# Nanobody variants against a UPAR/Ly6 domain-containing protein

The target is a UPAR/Ly6 domain-containing protein from Percomorphaceae.

Target sequence: MKTVIFALLVLLATTQSEALRCKCGGTYRNCRDPVETCYGSNQACASVIITVGSRPSYFQSCMSLLDCNKLNRPGISTARCCTTDLCNR

Starting nanobody, numbered sequentially rather than by an antibody scheme: EVQLVESGGGLVQPGGSLRLSCAASGYTVSTGFNGWYRQAPGKGREFVAAIDPDGRTSYADSVKGRFTISRDNSKNTVYLQMNSLRAEDTAVYYCAAFDVRSGYKFYWGQGTQVTVSS

Predicted complex (target, then binder):
Amino acid sequence: MKTVIFALLVLLATTQSEALRCKCGGTYRNCRDPVETCYGSNQACASVIITVGSRPSYFQSCMSLLDCNKLNRPGISTARCCTTDLCNR
Amino acid sequence: EVQLVESGGGLVQPGGSLRLSCAASGYTVSTGFNGWYRQAPGKGREFVAAIDPDGRTSYADSVKGRFTISRDNSKNTVYLQMNSLRAEDTAVYYCAAFDVRSGYKFYWGQGTQVTVSS
């Protein structure tokens, strides 16, 4: 009984790392779930602060690391980009 | 294909006014972030103004109170009204767009020259 449970836990552990998972939320995101699975190469978790207007807004998303870095635009947005599961919270 | 085309630049005396236009195609201005940047000779490109999908605006300190960004969604066009122009406003002005619906792409126009001189 313990051996079967241990084997199931090992199987679940070995299936966990196929794709990066990120927080999804904030303004301008139509999130189906609060956690988004990233598809494609060179993916990152983004946390973006949009500074346009009188109040900041933000969103969290999967995106390519290249696109995430392009969101550091003076006067419009800043982005924190990271590559471990759920790191963008 | 996204295209941003600036117009309305020209030569103007100090204290004068100009209105820049940025006509967009392949991109809907009402759902994106739009901005104006400028580049004076020998300097880097600097932020001037931005407007978000909700109509909220942001300005560089050097232009606050003199410049106003706006948009006309029916014409898919972003404007920069520039009043009380000074010599230091002389630059090439670039329209910029950030499209949240098309994979977070950032686009530039080709620029329009503004020259403030007596």

All structures and binding effects here are computed, and only experiments could confirm them.

## D52E+F98M

Binder D52, in CDR2, rests against target V52, while F98, in CDR3, contacts the target's helical L71. The variant scores below its parent, the starting design. No reliable binding arrangement emerges, so any cost of these more flexible side chains cannot be traced to a contact.

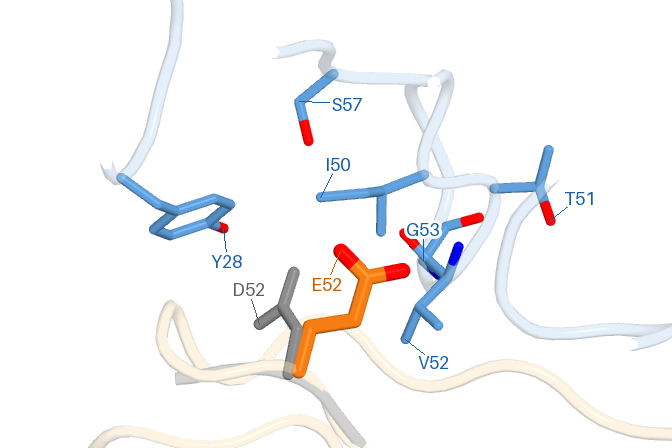
D52E near target V52 and G53, with the variant overlaid on the parent's pose, the old side chain gray, the new orange and target residues blue. These views use one predicted model apiece and draw its polar contacts as dashes; a bond that most other predictions lack is treated as absent in the text.

## D52W+P53A

Binder D52 again changes, along with its neighbor P53, which lies against target Y28. The pair comes out behind in the prediction. Its placement is uncertain; tryptophan may crowd the site, or losing proline may loosen CDR2.

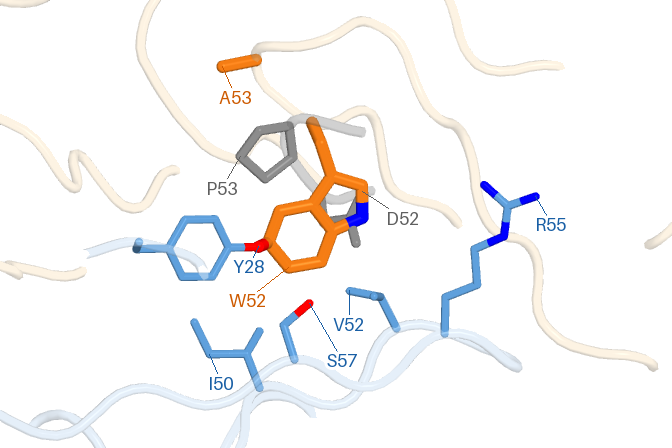
D52W+P53A near target Y28, I50 and V52.

## D52E+Y104L

Alongside the change facing target V52, leucine replaces CDR3's Y104, which hydrogen-bonds to target R29 and S61 and lies against R29, F59 and M63. This variant also scores below the parent. Leucine cannot make those side-chain hydrogen bonds, but without a dependable structure neither change can be blamed.

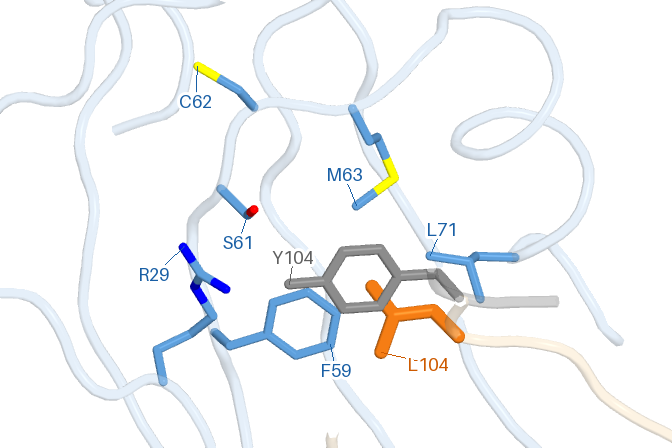
Y104L near target R29, F59, S61 and M63.

## R56Y+S58D+Y104R

In CDR2, R56 hydrogen-bonds to target Y28 and the R55 backbone, and S58 touches target V52. Binder Y104 covers the target's R29, F59 and M63. The combination comes out behind in the prediction, with no clear pose. Arginine near target R29 and aspartate near a valine are both plausible mismatches.

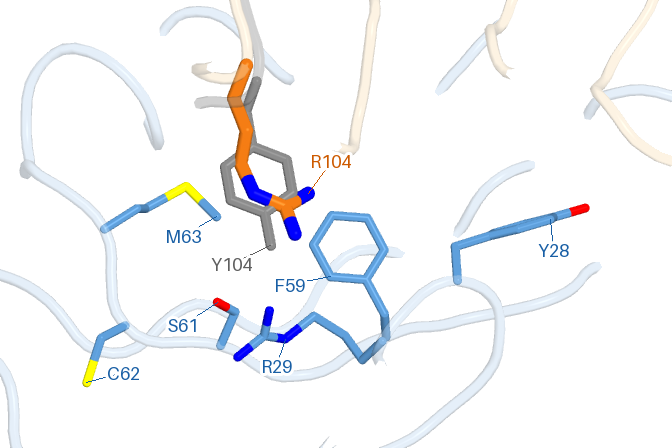
Y104R near target R29, F59 and M63, with the variant overlaid on the parent's pose.

## Y104K+K105N

These changes replace binder Y104, beside target R29, and K105, which forms a salt bridge with the target's helical D67. The result scores below the parent and cannot be placed reliably. The positive charge may have moved from a favorable neighbor to a repulsive one.

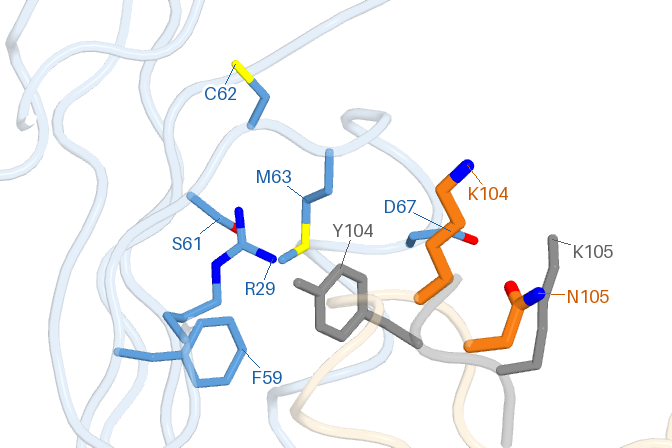
Y104K+K105N near target R29, M63 and D67.

## F33M+A50F

CDR1's F33 sits against target Y28, I50 and V52, and CDR2's A50 against target V52 and I76. In the prediction, this pair comes out behind. The pose is unresolved, though a large ring might not fit the space alanine occupies.

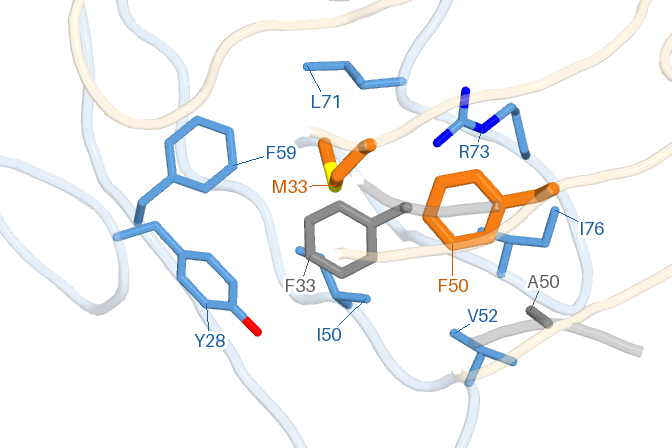
F33M+A50F near target Y28, I50, V52 and I76.

## F33L+S58G+Y104G

All three positions shrink: binder F33 touches target Y28, I50 and V52, S58 touches V52, and Y104 spans R29, F59, S61 and M63. The variant scores about level with the parent, which is retained.

The replacements only graze the target. Binder K105 loses its salt bridge and Y37 its hydrogen bond to the target P74 backbone, while framework Y37 and F47 gain contact with target R73 and I76, respectively. These contacts do not readily explain the tie, but a ring at binder position 104 appears dispensable in this combination.

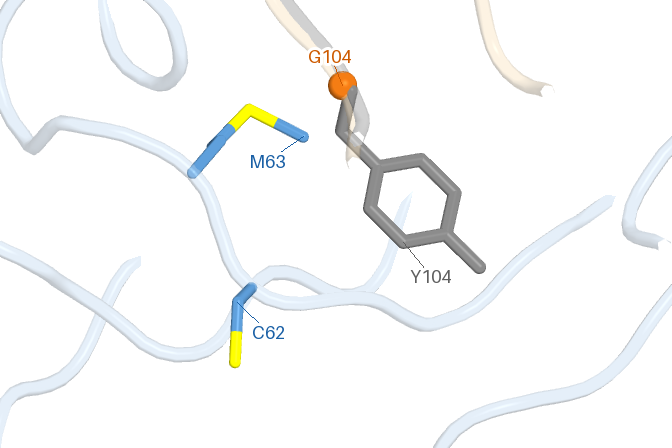
Y104G near target C62 and M63, with the parent overlaid on the new pose.

## D54K+R56K+F98Q

Binder D54 brushes target Y28, R56 bonds to Y28 and the R55 backbone, and F98 meets target L71. The variant scores below the parent, without a trustworthy pose. Extra positive charge near target R55 could hurt, as could a polar glutamine facing leucine.

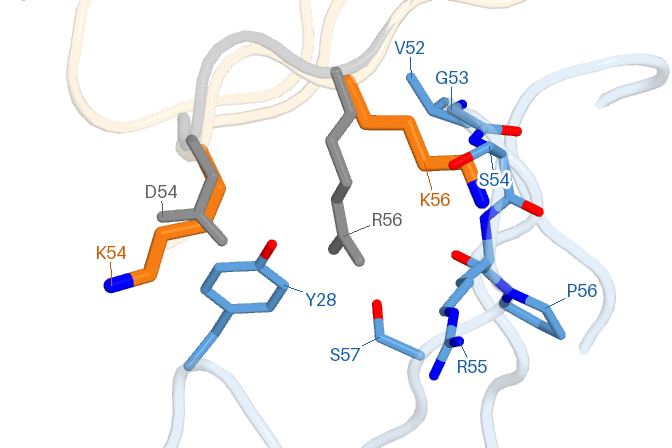
D54K+R56K near target Y28, S54 and R55, with the variant overlaid on the parent's pose.

## S58T+Y104R

Threonine adds a methyl group at binder S58, beside target V52, and arginine replaces Y104, beside target R29 and F59. The prediction puts this variant behind. It has no settled pose, and repulsion from R29 is again possible but not isolated.

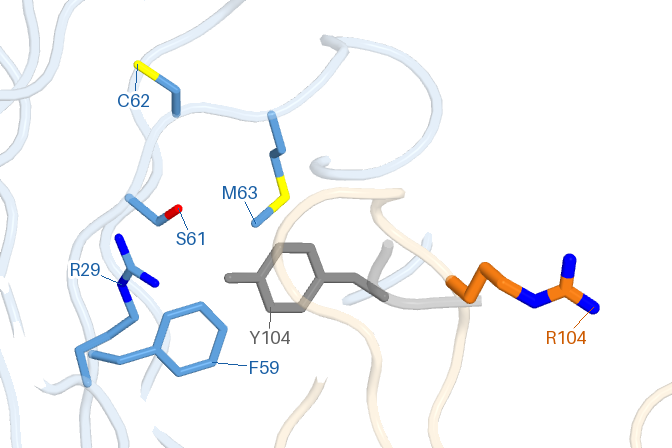
Y104R near target R29, F59 and M63.

## A50L+S58I

Binder A50 and S58 both touch target V52, and A50 also reaches target I76. Enlarging both gives a variant that scores below the parent. No convincing complex is predicted, perhaps because this hydrophobic patch leaves little room for added bulk.

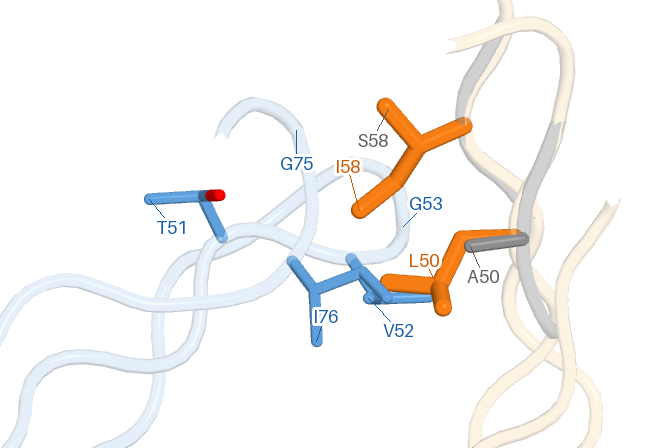
A50L+S58I near target V52, G53 and I76, with the variant overlaid on the parent's pose.

## F33W+R56M+Y104T

Binder F33 and R56 both contact target Y28, through packing and hydrogen bonding respectively, while Y104 bonds to target R29 and S61. This set comes out behind in the prediction. With the pose uncertain and every CDR altered, the cause remains open.

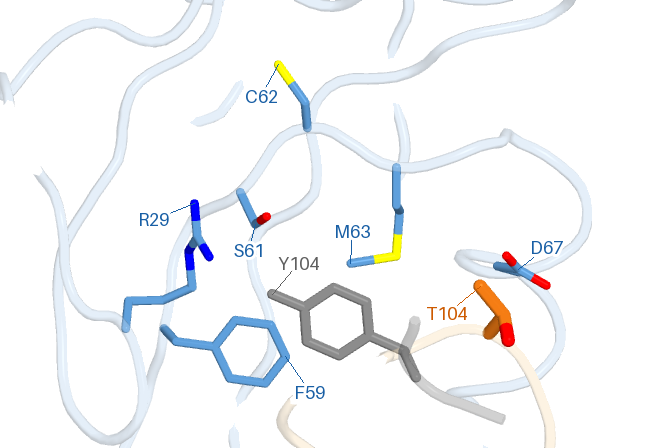
Y104T near target R29, F59 and S61, with the variant overlaid on the parent's pose.

## D52N+R56E

Binder D52 lies against target V52, and R56 bonds to target Y28 and the R55 backbone. The pair comes out ahead in the prediction and becomes the parent.

N52 keeps the packing and adds a hydrogen bond to the target V52 backbone, while E56 lies against target G53 and bonds to S54. Binder S58 takes over from T57 in bonding to the G53 backbone. The gain may reflect a better fit to this loop: asparagine is about aspartate's size but can donate hydrogen bonds, and glutamate can accept one from serine.

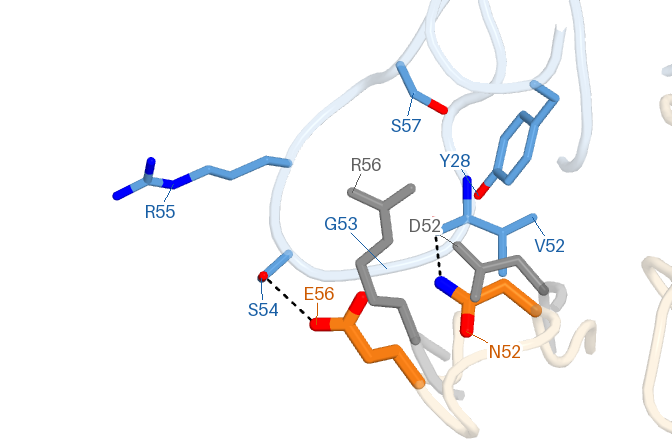
D52N+R56E near target V52, G53, S54 and R55.

## F33Y+Y104F

One ring gains a hydroxyl and another loses one. Binder F33 contacts target Y28, I50 and V52; Y104 now bonds to target R29 and touches R29, F59, S61 and M63. The variant scores above the parent, and both changes are kept.

Y33 preserves the packing and hydrogen-bonds to target Y28. F104 lies against target Y28, R29 and F59, while binder S58 loses contact with target V52. Closer engagement of Y28 may explain the gain, though neither change is tested alone.

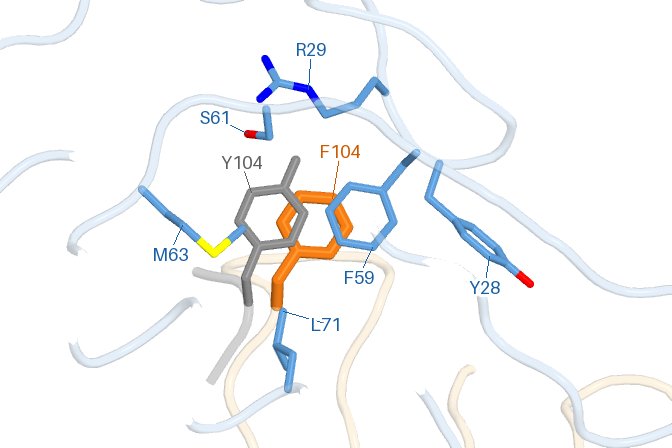
Y104F near target Y28, R29 and F59.

## T57Y+F98L+F106L

Binder T57 only skims target G53. In CDR3, F98 now contacts target I50, F59 and L71, and F106 contacts R73 and I76. The prediction is essentially unchanged, so the parent stays.

Y57 remains peripheral, L98 loses target F59, and L106 loses I76. Binder Y37 gains target R73 as F47 leaves P74. The leucines may preserve enough packing to compensate.

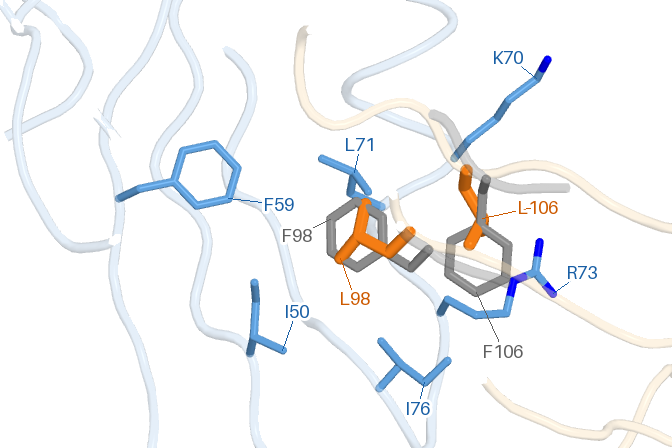
F98L+F106L near target I50, F59, L71, R73 and I76.

## T57K+F106L

Binder T57, at the edge of target G53, now becomes lysine, while F106, against target R73 and I76, again becomes leucine. This variant scores far below the parent.

K57 just brushes target V52, L106 keeps only R73, and binder Y37 again gains R73. Binder S58 loses its bond to the target G53 backbone. Since F106L also appears in the preceding tie, lysine may be disturbing CDR2, although the absence of F98L could matter too.

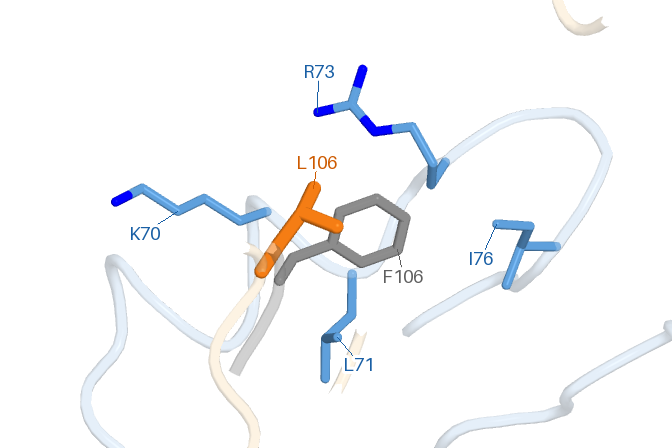
F106L near target L71, R73 and I76.

## E56G+V100P

Binder E56 touches target G53 and bonds to S54, while CDR3's V100 rests on target Y28. The variant scores roughly the same as the parent and is set aside.

G56 loses the bond, but P100 keeps the Y28 contact. Binder F104 trades target Y28 and R29 for M63, while Y37 gains target R73 and S58 regains V52. Gains and losses may simply cancel.

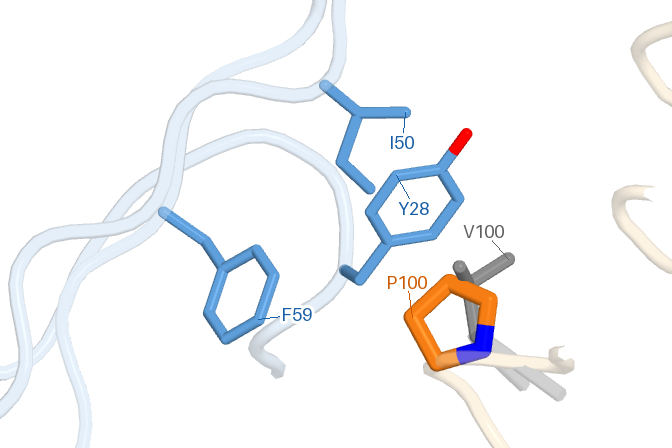
V100P near target Y28, I50 and F59.

## G35A+S58N+G103S

Neither binder G35, in CDR1, nor G103, in CDR3, makes sustained target contact; S58 bonds to the target G53 backbone. Together the changes come out ahead in the prediction and are carried forward.

A35 reaches target I76. N58 bonds to the backbones of target T51 and G53 and touches V52, and binder E56 adds a bond to the target S54 backbone. S103 still makes no lasting contact. A gap-filling methyl and an amide that both donates and accepts hydrogen bonds are plausible contributors.

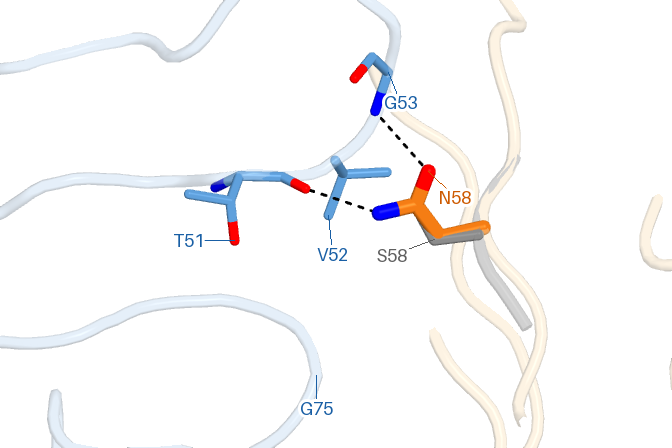
S58N near target T51, V52 and G53.

## Y33E+N58L

Binder Y33 bonds to target Y28 and covers Y28, I50 and V52, while N58 bonds to the target T51 and G53 backbones. The variant comes out far behind in the prediction, with no credible pose. Glutamate would put charge against a hydrophobic patch, and leucine cannot replace the amide's hydrogen bonds.

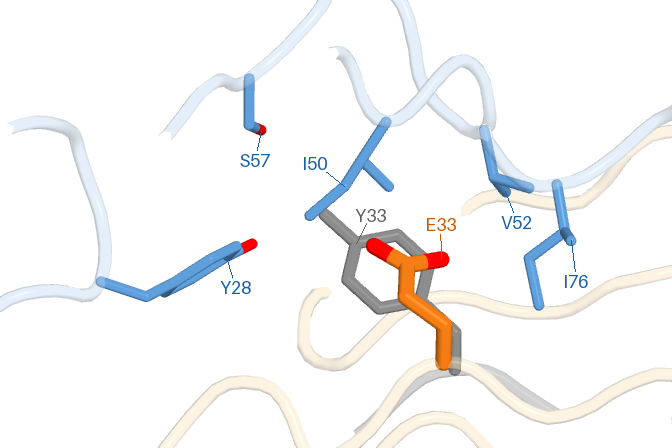
Y33E near target Y28, I50 and V52.

## F98L+K105R

Binder F98 contacts target I50, F59 and L71, and K105 pairs with target D67. This variant scores above the parent and replaces it.

L98 retains target I50 and L71, while binder F106 loses I76. R105 keeps the salt bridge and also lies against target M63 and D67. Arginine's broad, flat end may supply useful packing, but its contribution is not separated from leucine's.

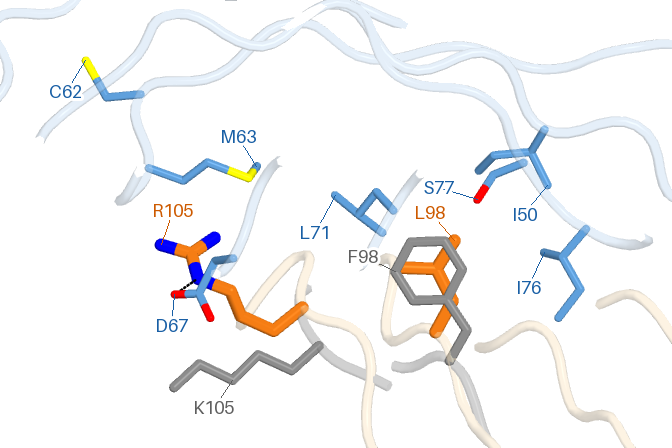
F98L+K105R near target I50, M63, D67 and L71.

## The final design

The best design overall carries F33Y+G35A+D52N+R56E+S58N+F98L+G103S+Y104F+K105R. It scores far above the start, and its interface is predicted with confidence.

Final sequence: EVQLVESGGGLVQPGGSLRLSCAASGYTVSTGYNAWYRQAPGKGREFVAAINPDGETNYADSVKGRFTISRDNSKNTVYLQMNSLRAEDTAVYYCAALDVRSSFRFYWGQGTQVTVSS

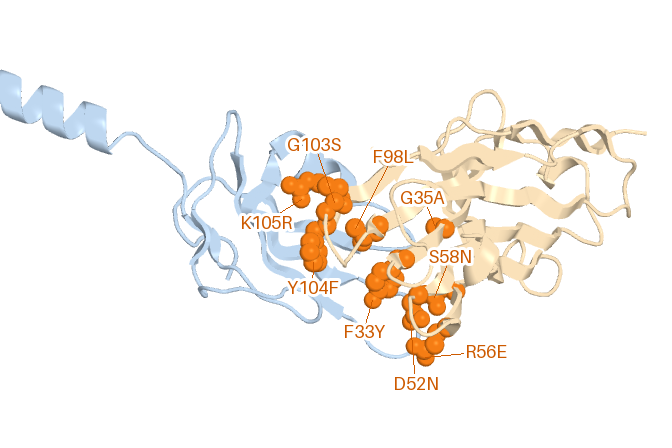
The final complex, with the target pale blue, the binder pale orange and changed side chains as orange spheres.

## What this target wants from a binder

The predictions favor hydrophobic coverage of target Y28, I50, V52, F59 and L71. Binder Y33 provides a ring and, in the final model, hydrogen bonds to target Y28 and S57. L98, V100 and F104 extend the packing, while small A35 and A50 fit against target I76 and V52, respectively.

Along the target's T51–S54 loop, they favor polar side chains that reach the backbone: asparagines at binder positions 52 and 58, supported by a possibly dispensable E56. Target D67 is matched by a positive residue at binder position 105, arginine in the best design. Binder Y37, F47, F106 and W108 cover the target's R73–I76 loop.

The predictions disfavor variants with bulk at binder position 50, longer side chains at 52, glutamate at 33, leucine or isoleucine at 58, or positive charge at 57 or 104. Every change came with others, so these are preferences inferred from combinations.